# Engineering a minibinder against a bifunctional enoyl-CoA hydratase/phosphate acetyltransferase

The target is the bifunctional enoyl-CoA hydratase/phosphate acetyltransferase from Burkholderiales, or possibly one domain of it.

Target sequence: MLQQGIARPLLVGGRELLMKGSLHTDELMAAVVNKQDGLRTDTRISHAFVFDLPRYDKLLALADCVVNIAPDLRTKRDILGNALTFLQRLGVAQPHVGVVAAVEAVNPSIPATMDAQALVEHARDGHWPGAVVEGPFGFDNAFSAEAARIKGMDSRVAGHADLLLMPDLNAGNMLYKSFVYVGGGDCAGLVLGARVPIVLTSRADSQQARIASVALAVLTAAN

Starting binder: FKDVEELFKELEDALEEGDDDDIEEILEAFEEAFDKNARERGSRFFDIVRRAFAELEEELRRR

In silico complex, binder last:
């Protein structure tokens, strides 16, 4: 990326981050995994959006709406781990996570619900200290404590999530765009799991979203 | 104020030089880039941006 001149390094108060311009996501991912640039870590690269939604009483993160197309369970563990590290660096000491699927019951015919069960078990085994992971959730039950209560769900996460973990790119991409275009939400986002946070910029992004994304990168960058 | 990358680079330079007037101008530019009423509405992204700048300022003072 740096050798190709398609990303601009930014060092702010000893914090390193990358800004990426009008490059397609798959081109970015190919450049990040290039061993000459050395940006890879032991975890898979992922993306998180953060939303300020008119009808939600705190910031809500979505992962992954951009990078991972059809993640298997191992990839979902990395997506979730990257997002939890990001949220904890932002100051969310006990991130509440809703693992989203089409339904709220574990059903082998819907693989995302099986993944949710496995992720909840992984959290119970202590692999993500501080995190509260529950699932599967339908979106309504994850987003609304009232919707969850009507269905008789006993949940610490419903209506209080800091993060919704998406089952795949199609669901994530459709949801984030619905938040923007229908829900009137403001968003910012980062590529996670590389050695430095990466801000994606696009001609379609508002200046407010770009500024917020860089601010997120500053707050979460390792020195 | 079109290029966010340039604004953050200017902030980096102003913080390293300790030029308080430039820092204030850059902070005003960031506030203008958000909706003028964002602070009054309690926009959470406005608070995120202000927090990021406060951390950068404190980090440079420790040097």

All structures and binding outcomes here come from a computational assessment of predicted interfaces, and none is measured.

## Design 1

Three changes are made to the starting binder: arginine 44 to lysine, glutamate 55 to isoleucine and glutamate 59 to aspartate. In silico, the design roughly matches its parent, the best design so far, which is replaced only when outperformed.

Lys44 preserves the salt bridge to target Asp52, and Asp59 the one to target Arg15. Ile55 gives up its bridge to that arginine and packs against it instead. The binder also shifts, so gains and losses may cancel.

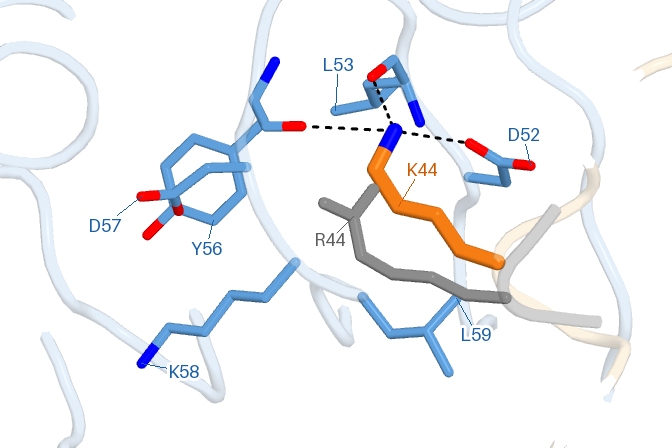
Binder arginine 44 (old side chain, gray) to lysine (new, orange), with target residues including Asp52, Leu53 and Tyr56 (blue). Here and below, any dashes link polar atoms that lie close in one sampled model; the discussion ignores those that don't recur across predictions.

## Design 2

Phenylalanine 34 changes to isoleucine and glutamate 55 to arginine. Computed performance is about level, and the parent stays.

The smaller Ile34 still reaches target Gln208 but loses target Ile211. Position 55 exchanges its salt bridge with target Arg15 for hydrogen bonds to the backbone of target Val218 and Leu219, which may compensate.

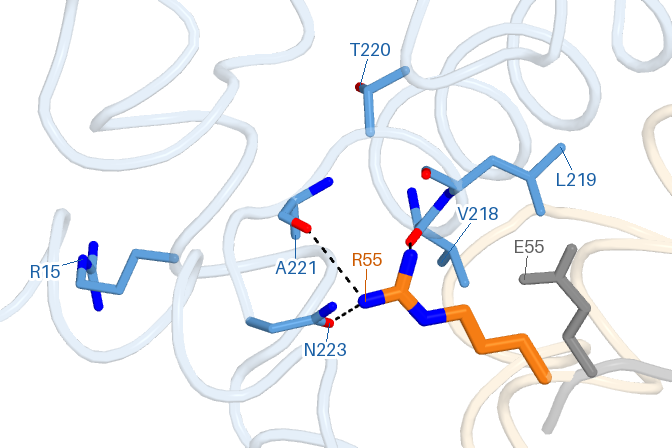
Glutamate 55 to arginine, with target Arg15, Val218 and Leu219.

## Design 3

Glutamate 5 to lysine is paired with glutamate 59 to lysine. The pair underperforms in silico and is dropped.

In the parent, these glutamates form salt bridges with target Arg8 and Arg15, respectively. The new complex cannot be modelled reliably, but placing positive charges beside two arginines plausibly turns attraction into repulsion.

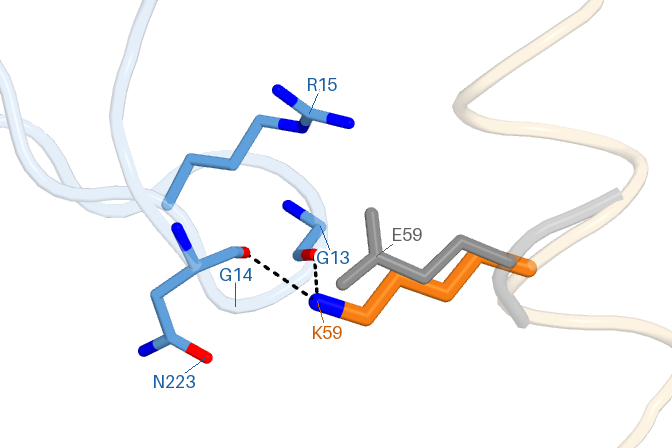
Glutamate 59 to lysine, near target Gly13 and Arg15.

## Design 4

The changes are lysine 9 to aspartate and alanine 38 to phenylalanine. This design outperforms the parent in silico and takes its place.

Lys9 only grazes target Leu10, whereas Asp9 forms a salt bridge with target Arg8. Ala38 has no lasting contact, but the Phe38 ring reaches Gln208, Ile211 and Ala212 on a target helix. Complementary charge and added packing could both contribute.

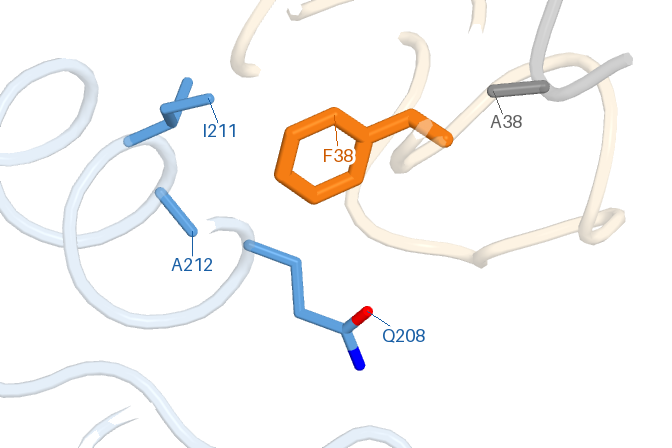
Alanine 38 to phenylalanine, with the old binder overlaid on the new pose beside target Gln208, Ile211 and Ala212.

## Design 5

Leucine 60 to phenylalanine is tested alone. It makes little computed difference and is not kept.

Leu60 rests against target Gly13, while Phe60 finds no consistent partner. This contact near the binder's end therefore seems to contribute little.

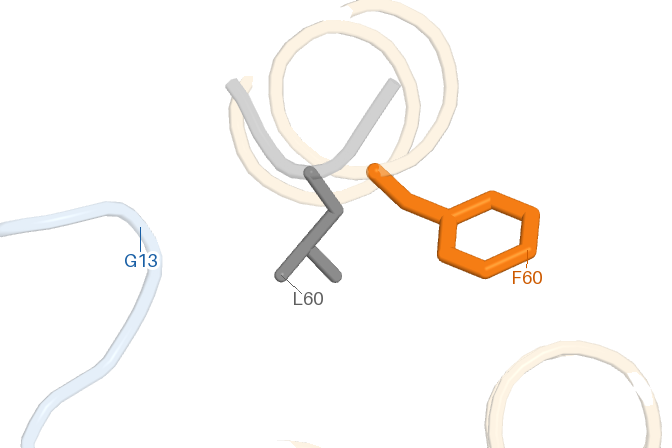
Leucine 60 to phenylalanine, near target Gly13.

## Design 6

Glutamate 5 to aspartate accompanies arginine 44 to lysine. Together they outperform the parent in silico, and both are carried forward.

Glu5 touches target Met19 and hydrogen-bonds to target Thr201; the shorter Asp5 instead forms a salt bridge with target Arg210. Lys44 reproduces the arginine's contacts, so the new bridge is the likelier explanation, though this design does not isolate it.

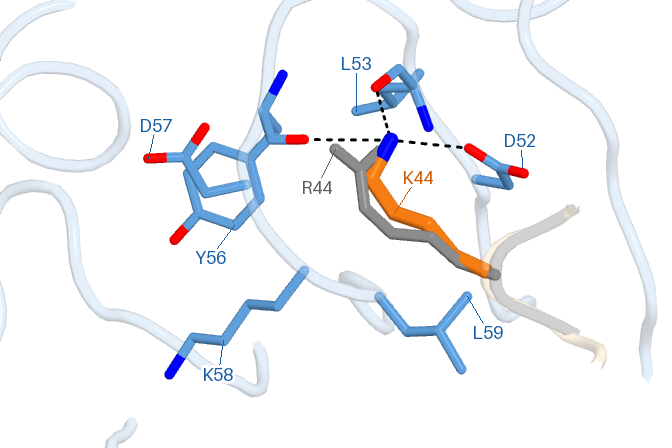
Arginine 44 to lysine, with target Asp52, Leu53 and Tyr56.

## Design 7

Glutamate 12 changes to isoleucine, and lysine 44 returns to arginine. The result underperforms in silico, so the parent stands.

Ile12 lies against target Arg8 and Leu10 but cannot keep the glutamate's salt bridge to that arginine. Contacts at binder position 44 are unchanged. The lost bridge may be costly in this parent.

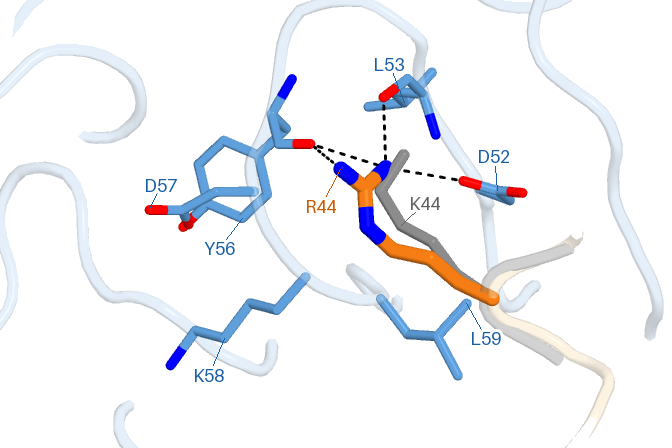
Lysine 44 to arginine, with target Asp52, Lys58 and Leu59.

## Design 8

This design combines aspartate 5 to serine, arginine 41 to phenylalanine and isoleucine 48 to phenylalanine. It underperforms by a wide margin in silico and is discarded.

No trustworthy pose emerges, leaving only the parent's contacts as clues. The changes remove the charges that pair with target Arg210 and Asp186, and put a bulky ring where Ile48 fits among target Leu90, Ala215, Leu216 and Leu219. Any of these could be responsible.

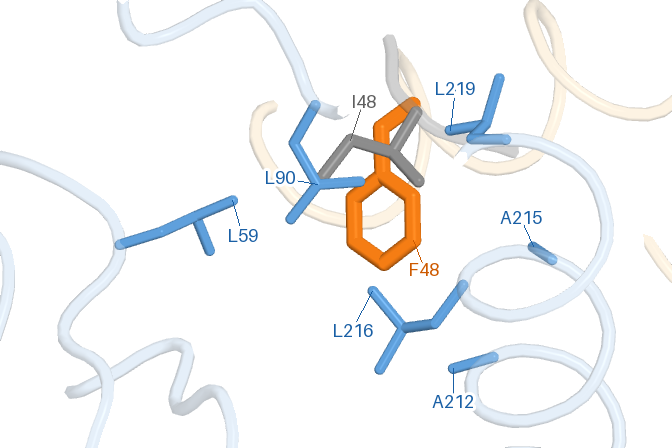
Isoleucine 48 to phenylalanine, among target Leu90, Ala215, Leu216 and Leu219.

## Design 9

The only change is isoleucine 48 to serine. In silico it underperforms severely, and Ile48 is retained.

Again the binder cannot be placed with confidence. Small, polar serine is poorly suited to covering target Leu90, Ala215, Leu216 and Leu219, which suggests that Ile48 is a hydrophobic anchor.

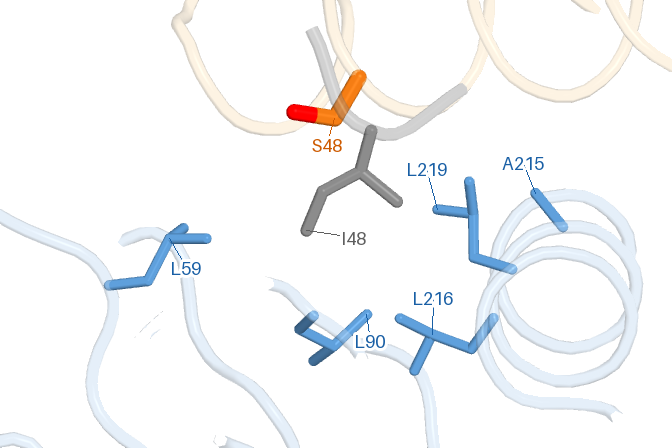
Isoleucine 48 to serine, with target Ala215, Leu216 and Leu219.

## Design 10

Leucine 56 changes to isoleucine. The design outperforms in silico and becomes the parent.

Leu56 packs against target Val12, whereas Ile56 lightly brushes target Val12 and Val218. Nearby, binder Glu55 gains packing with target Val218, and binder Glu59 a hydrogen bond to the backbone of target Gly13. The altered branching may reseat the helix, but other contacts are lost, so the explanation is uncertain.

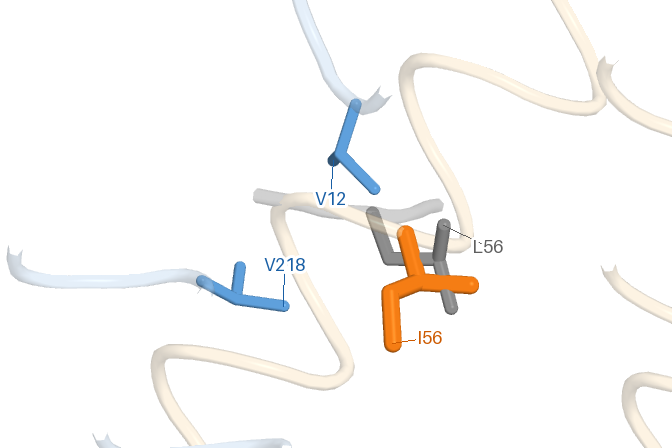
Leucine 56 to isoleucine, with target Val12 and Val218.

## Design 11

Glutamate 12 to isoleucine is combined with glutamate 55 to glutamine. The design performs on a par with the parent in silico, and neither change is adopted.

In this parent Glu12 has no salt bridge to lose, and in the new design binder Asp13 gains one with target Arg8. Gln55 replaces the bridge to target Arg15 with a hydrogen bond, suggesting that charge is optional here.

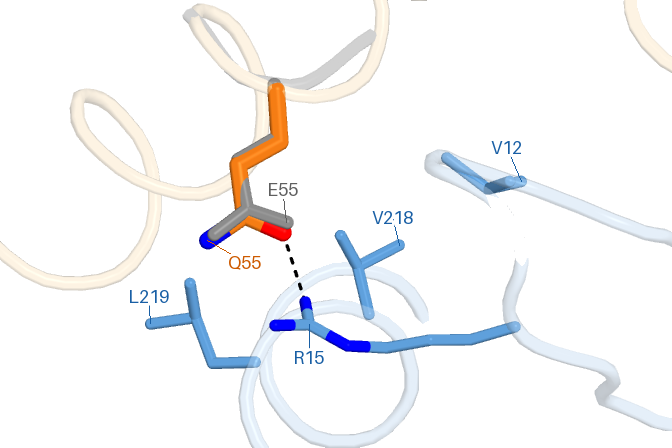
Glutamate 55 to glutamine, with target Arg15 and Val218.

## Design 12

Lysine 2 changes to arginine, glutamate 12 to isoleucine and phenylalanine 34 to isoleucine. Outperforming in silico, this combination becomes the new parent.

Arg2 and Ile34 make only glancing contact with target Gln207 and Ile211, respectively, where their predecessors have no steady contact. Position 12 moves its packing from target Leu10 to target Arg8, which gains salt bridges from binder Asp13 and Glu16. This acidic cluster may explain the gain, but no single change can be credited.

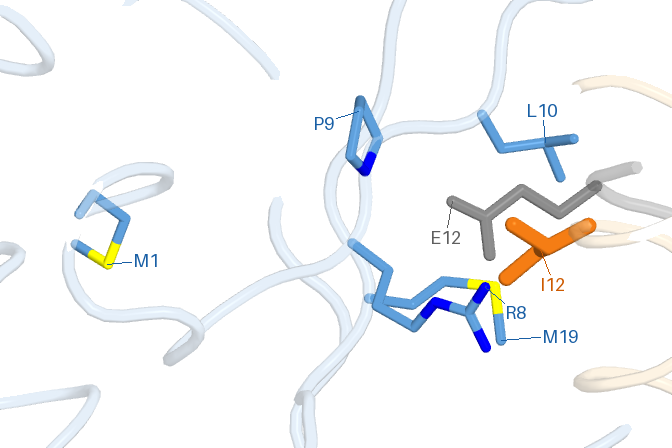
Glutamate 12 to isoleucine, near target Arg8 and Leu10.

## Design 13

Phenylalanine 38 changes to tryptophan. The design greatly underperforms in silico and is rejected.

Trp38 still meets target Gln208 and Ile211 but loses target Ala212. Salt bridges from binder Asp9 to target Arg8 and from binder Arg41 to target Asp186 also disappear. The larger ring probably fits poorly and disturbs the wider interface.

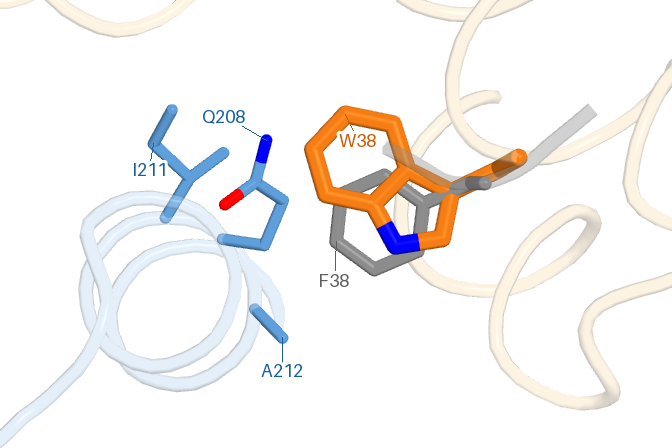
Phenylalanine 38 to tryptophan, with target Gln208, Ile211 and Ala212.

## Design 14

Valine 4 to leucine comes with aspartate 5 to glycine. The two underperform in silico and are set aside.

Leu4 keeps the valine's contact with target Ile211 but not with target Gln207. Gly5 cannot form the salt bridge to target Arg210, and its flexible backbone may also loosen the binder's first helix.

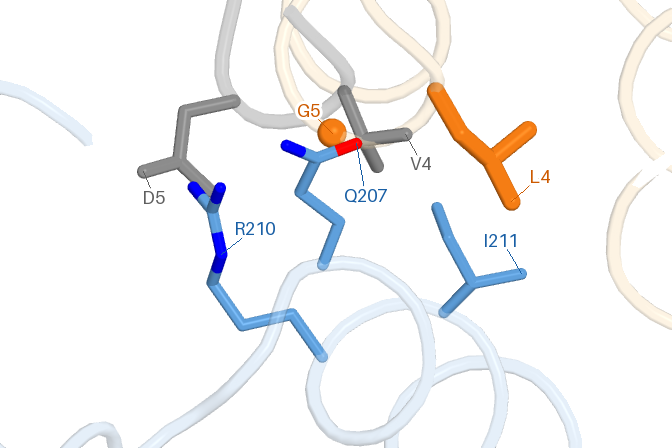
Valine 4 to leucine and aspartate 5 to glycine, with target Gln207, Arg210 and Ile211.

## Design 15

Leucine 15 changes to isoleucine and arginine 51 to lysine. The computed outcome is essentially a tie, leaving the parent in place.

Ile15 loses contact with target Leu10. Lys51 stays against target Leu219 but lacks the arginine's hydrogen bond to the backbone of target Leu90. Both lost contacts appear dispensable.

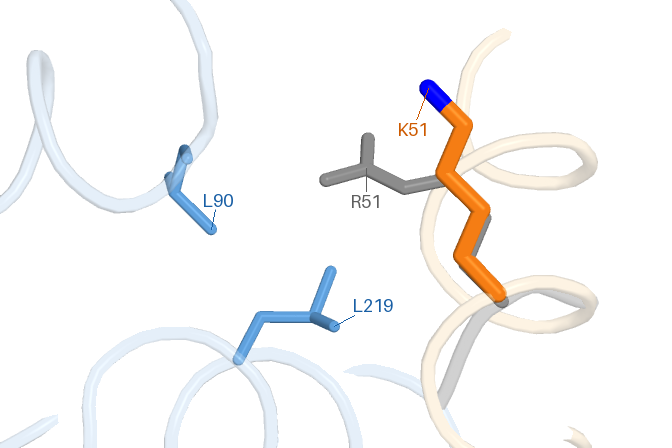
Arginine 51 to lysine, with target Leu90 and Leu219.

## Design 16

The changes are aspartate 5 to serine, arginine 51 to serine and glutamate 59 to proline. This set underperforms the parent in silico and is not kept.

Ser5 loses the bridge to target Arg210, while Ser51 and Pro59 lose hydrogen bonds to the backbone of target Leu90 and Gly13, respectively. Proline may also distort the third helix. Since design 15 tolerates losing the bond from position 51, the other changes are the stronger suspects.

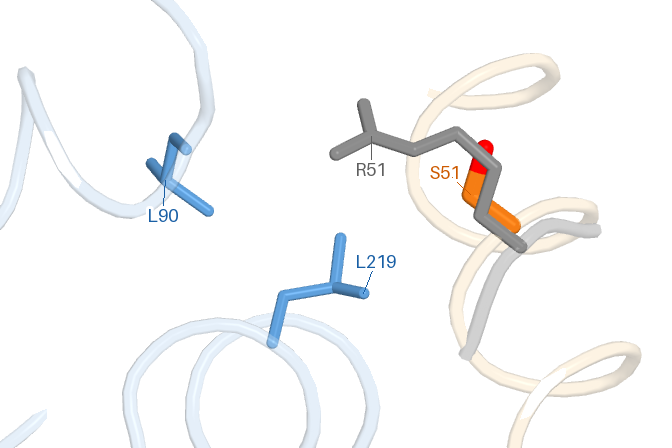
Arginine 51 to serine, with target Leu90 and Leu219.

## Design 17

Lysine 44 to arginine is tested by itself. Design and parent perform alike in silico, so Lys44 stays.

Arg44 keeps all the lysine's contacts and adds a hydrogen bond to the backbone of target Asp57, without evident benefit. This equivalence points to position 5 as the source of the gain in design 6, and to position 12 for the loss in design 7. Designs 11 and 12 accommodate Ile12, so its effect apparently depends on context.

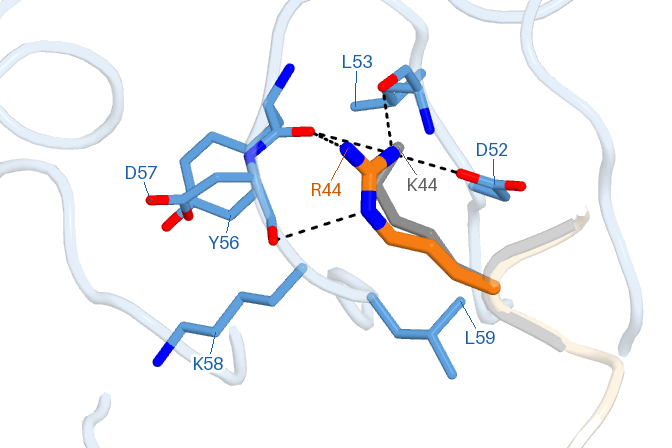
Lysine 44 to arginine, with target Asp52, Tyr56 and Asp57.

## What the target favors

Design 12 is the best overall, and it far outperforms the starting binder in silico, with a confidently predicted interface. Its accumulated changes give Arg2, Asp5, Asp9, Ile12, Ile34, Phe38, Lys44 and Ile56.

Final binder: FRDVDELFDELIDALEEGDDDDIEEILEAFEEAIDKNFRERGSKFFDIVRRAFAEIEEELRRR

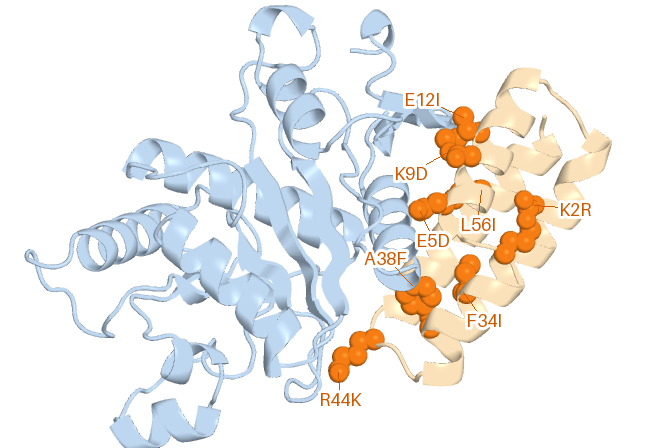
The final complex, with the target pale blue, the binder pale orange and side chains that differ from the start as orange spheres.

The predictions favor a hydrophobic face against the target helix running through Ile211 to Leu219. Binder Val4, Phe8, Phe38, Ile48, Val49, Ala52 and Ile56 supply much of it, while binder Phe45 also reaches the target's strands. Fit appears to matter as much as hydrophobicity, with phenylalanine preferred at 38 and isoleucine at 48 and 56.

Around this core, the predictions favor complementary charges. Binder Asp5 pairs with target Arg210, and binder Asp9, Asp13 and Glu16 surround target Arg8. Either lysine or arginine at binder position 44 suits target Asp52 and the adjoining loop. Binder positions 15, 55 and 60 seem more permissive.

For predicted binding, the clearest things to avoid are serine at 48 and tryptophan at 38. Combinations that remove the acid at 5, or put lysine or proline at 59, are also disfavored, although those changes are never tested alone.